# Side-chain changes in a minibinder against a Dictyobacter DUF488 domain-containing protein

Target, the DUF488 domain-containing protein: MSDVLATPAGTFLYPIGYAAPGSENLVLSLMYSYPQALLLDVRLRARSRWFPAWNRRALEARWGTRYIHEPRFGNVNYQYPRRPIELADPDAVVPWAASLLQQGYHLLVLCACKDYLRCHRKVVVERIYQRCLEGVHDASNRTD

Starting binder, 74 residues: QNFDFSGFSDEEKAKILLKAANVLFQFIQQLGKSMEETGDDSPASKKLYNQKQKQLSKMFDEYEKYLAKAKAEQ

The site spans the target's N-terminal loop and strands (S2 to Y14) and a helical stretch ending at Y34. Binder helix 1 lies across both, the binder's N-terminal loop reaches target Y32 and S33, and helix 2 meets target G10 and Y34. All structures and effects on binding are computer predictions, not measurements. Each candidate carries mutations in the binder and is compared with the template, the best design so far.

## Helix 1 and its surroundings

The pair A20I and Q55F is expected to hurt. Binder A20 rests against target Y34 and makes a backbone hydrogen bond to it, while Q55 grazes the same residue. Neither replacement holds a steady contact, and the binder sits differently. Added bulk near Y34 may be responsible, though the mutations are not separated.

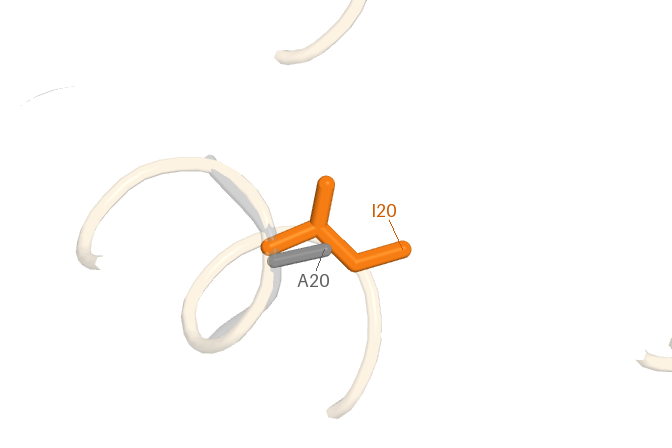
A20I, with the old binder overlaid on the new pose; close-ups show old side chains in gray, new ones in orange and target residues in blue, though none is near enough here. Only one of the repeated predictions is pictured each time, with dashes for its possible hydrogen bonds; only those that persist from model to model count as bonds in the text.

Q30Y is expected to hurt badly. The binder's glutamine lies along target L5 and A6, whereas the tyrosine variant cannot be placed reliably. A rigid ring may fit this strand less well than a flexible amide.

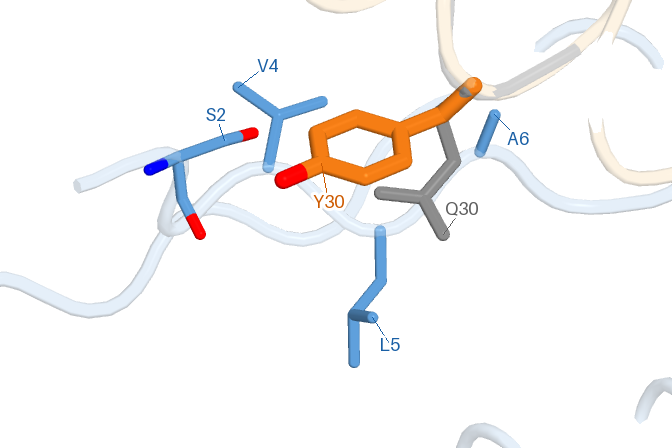
Q30Y overlaid on the template's pose, with target S2, V4, L5 and A6.

A large loss is also expected from K19Y, A20E and L48F together. The original residues contact target N25, L26 and S29 (from K19), Y34 (from A20) and G10 (from L48). With two new rings and a carboxylate, no dependable binding mode emerges, and no single mutation can be blamed.

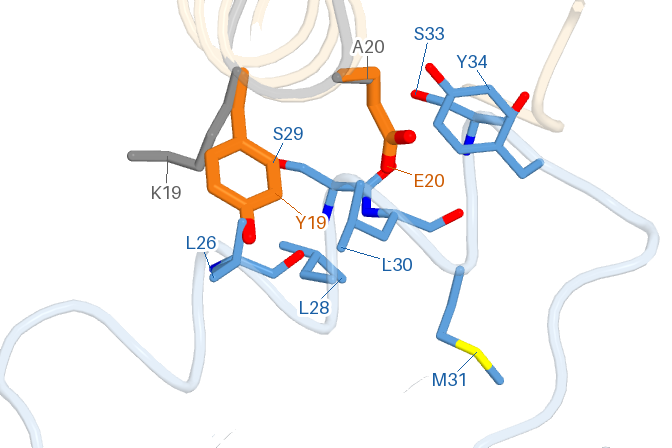
A20E and K19Y overlaid on the template's pose, with nearby target residues including L26, S29 and Y34.

Q26D is expected to hurt severely. Binder Q26 hydrogen-bonds to target S2, but with aspartate the binder's placement becomes uncertain. The shorter, charged side chain may fail to reach the serine, and it is also less favorable in a helix.

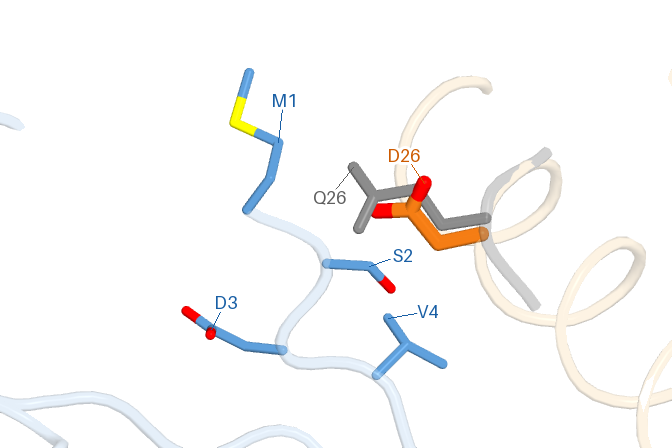
Q26D overlaid on the template's pose, with target M1, S2, D3 and V4.

L31I is expected to hurt. Binder L31 has no steady target contact here, and isoleucine only brushes target A6. The contacts do not explain the loss, although branching close to the backbone could strain helix 1.

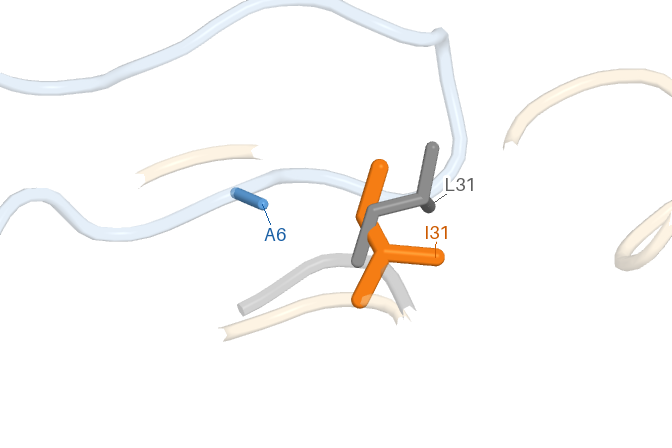
L31I beside target A6.

K19T is expected to help and enters the template. The lysine stretches across target N25, L26 and S29, whereas threonine touches only S29. Since contacts are lost, the gain may come from removing a long, charged chain from a partly nonpolar surface.

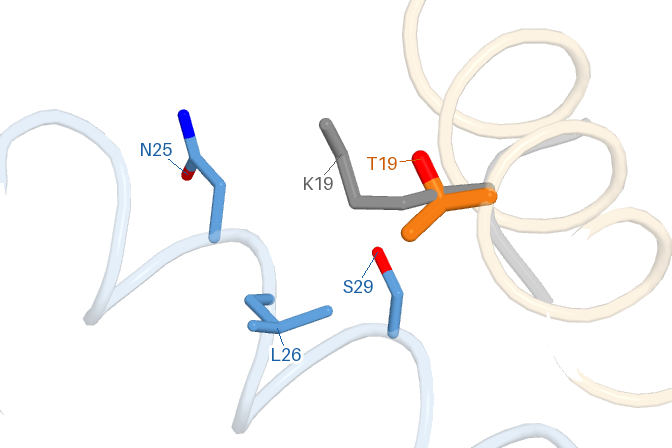
K19T with target N25, L26 and S29.

## Helix 2 and the edges of the site

K52N is expected to hurt considerably. Binder K52 hydrogen-bonds to the backbone of target G10, a contact the shorter asparagine loses. Binder Q30 also gives up its hydrogen bonds to the target's V4 and A6 backbone, and M59 leaves target Y34. In this template, the lysine appears to steady the wider interface.

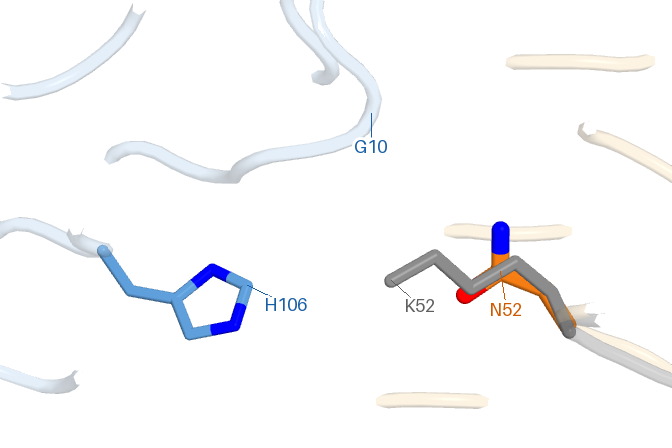
K52N with target G10 and H106.

Together, F3L and S34R are expected to help, and both are carried forward. In the binder's loop, leucine keeps the phenylalanine's contact with target Y32 and exchanges S33 for W63. On helix 1, S34 has no steady partner, but the longer arginine hydrogen-bonds to target Y129. Either change could supply the gain.

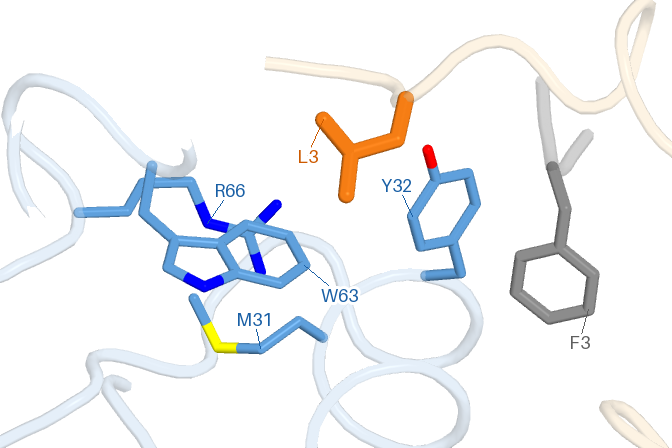
F3L, with the old binder overlaid on the new pose, near target M31, Y32, W63 and R66.

Q55G is expected to hurt. The glutamine's light touch on target Y34 disappears and the binder moves on the target. Glycine's flexibility may loosen helix 2, which could matter more than the lost contact.

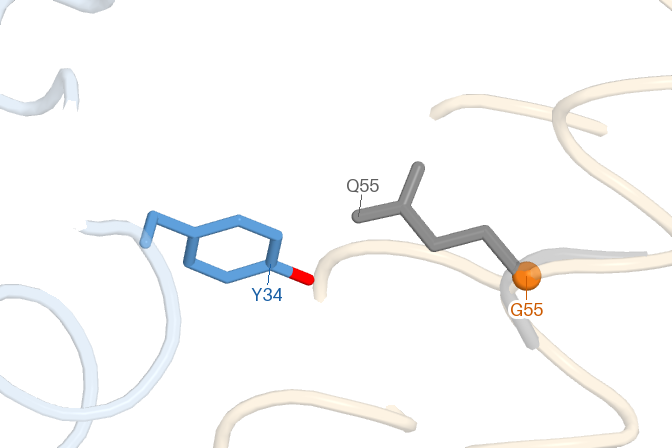
Q55G beside target Y34.

## The target's strands and the binder's N-terminal loop

Combining F27V, K52N and M59L is expected to help, and all three join the template. Valine keeps target A6 and F12 but releases G10 and T11. N52 only skims target G10, while L59 preserves the contact with Y34. Binder V23, L31 and L48 gain target F12, G10 and A9, respectively, suggesting that a smaller residue at 27 lets its neighbors settle closer. K52N is unfavorable alone in an earlier template, so its effect is either offset or dependent on context.

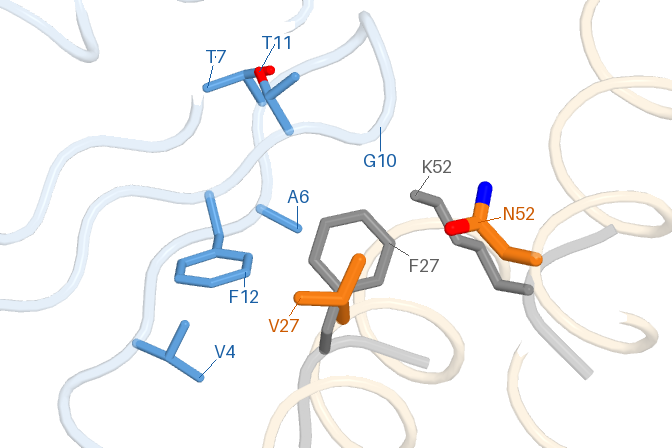
F27V and K52N with target residues including A6, G10, T11 and F12.

V27Q is expected to hurt greatly. Binder V27 sits against target A6 and F12, and the glutamine variant has no reliable placement. A polar amide probably suits this nonpolar patch poorly.

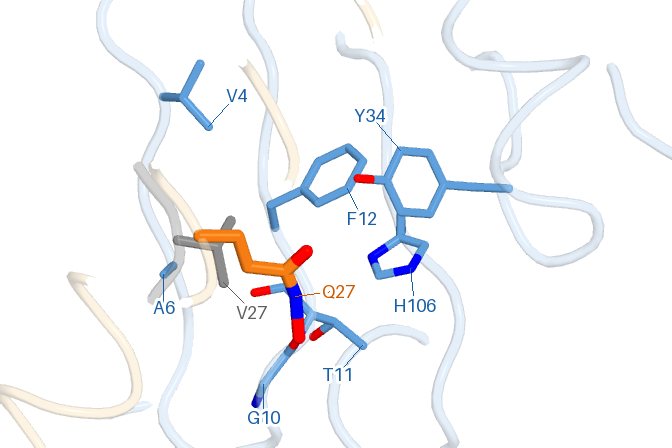
V27Q with target residues including V4, A6, G10 and F12.

For Q1H, F5L and L31R, the expected effect is a large loss. Binder Q1 lightly touches target R62, F5 lies against Y32, and L31 against G10. None of the replacements keeps a steady contact, and the binder docks another way. Losing the ring at 5 or adding charge at 31 could each contribute.

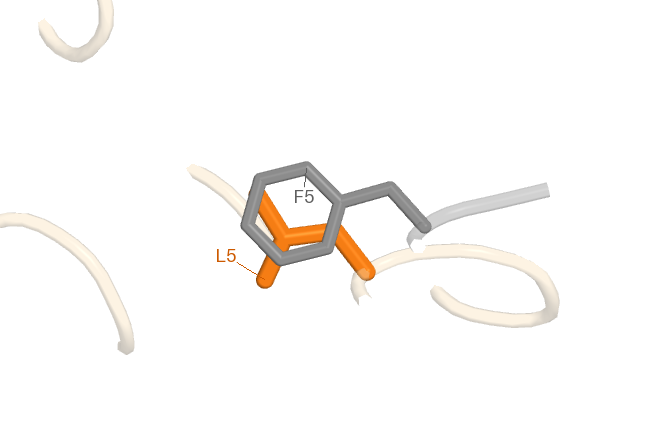
F5L, with the old binder overlaid on the new pose and no target residue near enough to draw.

Q1V, F8Y and L31A together are expected to make little difference, so the template stays. Tyrosine keeps the phenylalanine's contacts with target L28 and Y32, V1 makes no steady contact, and A31 grazes A6 instead of covering G10. Binder Q26 and N52 gain hydrogen bonds to target S2 and the G10 backbone, while R34 loses those to Y129 and the A6 backbone. These changes may roughly cancel.

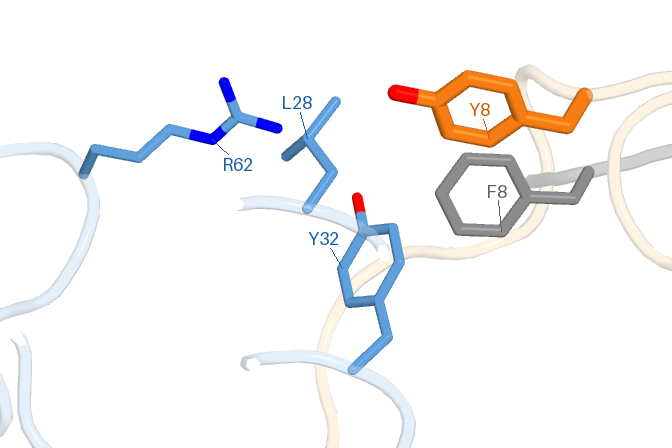
F8Y with target L28, Y32 and R62.

## Packing around target A6, A9 and Y34

The reversion V27F is expected to hurt markedly. The ring adds target V4 and T11 to valine's A6 and F12, but binder V23 loses target F12 and A20 loses its hold on Y34. Valine is therefore favored in this background, perhaps because the ring levers helix 1 out of position.

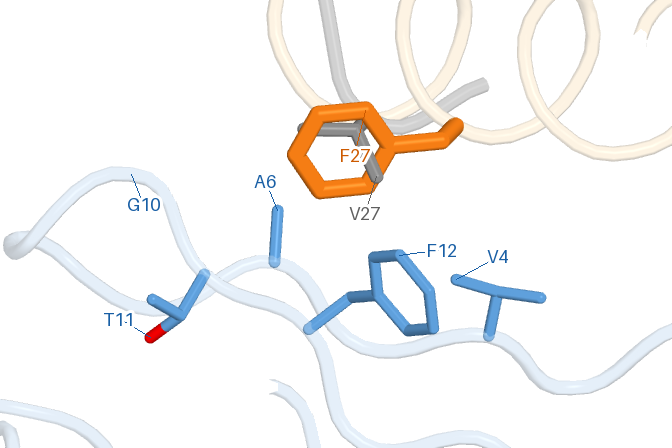
V27F with target V4, A6, G10, T11 and F12.

A20L with Q30M is expected to do substantial harm. In the template, binder A20 bonds to target Y34 through the backbone, and Q30 bonds to the backbone of target V4 and A6. The variant cannot be positioned with confidence. Leucine may crowd Y34, and methionine lacks the amide needed for those strand-side bonds.

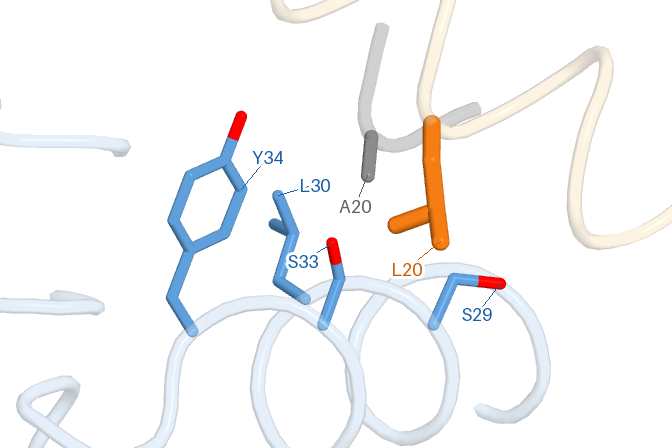
A20L with target S29, L30, S33 and Y34.

L48V is expected to help and is kept. Leucine touches target A9 and G10, valine touches only A9, and binder L31 gains target A6. The shorter side chain may let the binder nestle closer to this turn.

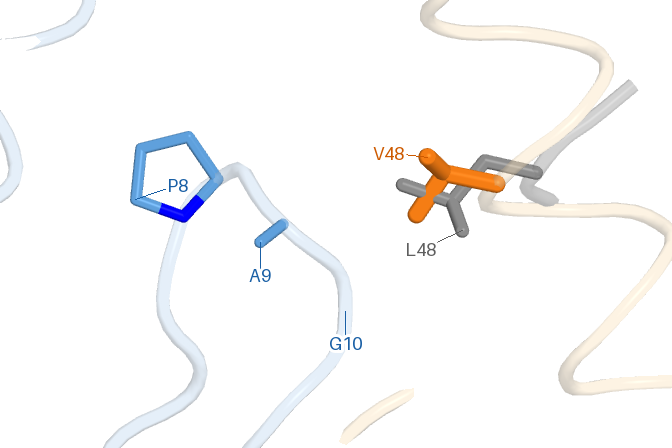
L48V with target P8, A9 and G10.

Q1L paired with A20Y is expected to hurt heavily. Binder position 1 has no steady contact before or after. Y20 retains the Y34 interactions and adds target S33, and new hydrogen bonds form elsewhere. However, binder V23 loses target L30, L31 loses A6 and V48 loses A9, suggesting that the ring displaces the nonpolar packing.

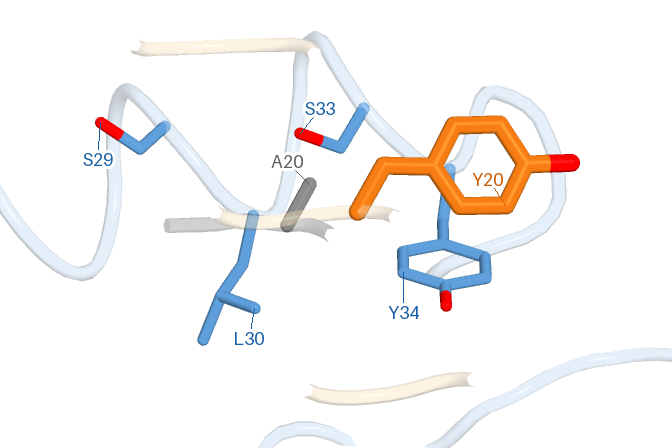
A20Y with target S29, L30, S33 and Y34.

## The interface as a whole

The best design carries F3L, K19T, F27V, S34R, L48V, K52N and M59L. It is predicted to bind far better than the starting binder, with a confidently modelled interface.

Final binder: QNLDFSGFSDEEKAKILLTAANVLFQVIQQLGKRMEETGDDSPASKKVYNQNQKQLSKLFDEYEKYLAKAKAEQ

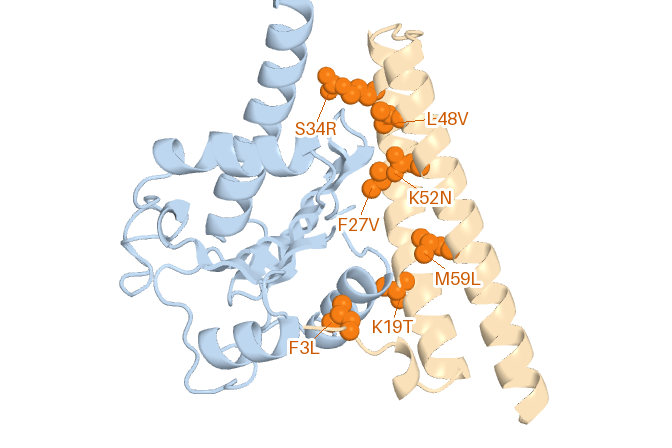
The final complex, with the target in pale blue, the binder in pale orange and side chains differing from the start as orange spheres.

The predictions favor compact nonpolar side chains at the center: binder V23 against target V4, F12, Y14 and L30, V27 against A6 and F12, and V48 against A9. Binder A20 and L59 flank target Y34, while I16 and a short residue at 19 meet S29. Binder L3, F5 and F8 gather around target Y32. The polar contacts appear to need reach: glutamine at 26 for target S2, glutamine at 30 for the V4 and A6 backbone, and possibly arginine at 34 for Y129.

The predictions disfavor glutamine at binder position 27, or phenylalanine there in the later background, along with aspartate at 26, tyrosine at 30 and glycine at 55. Every candidate enlarging A20 fares worse, although each carries other mutations too. Overall, the models favor side chains that preserve their neighbors' fit over larger ones that add contacts of their own.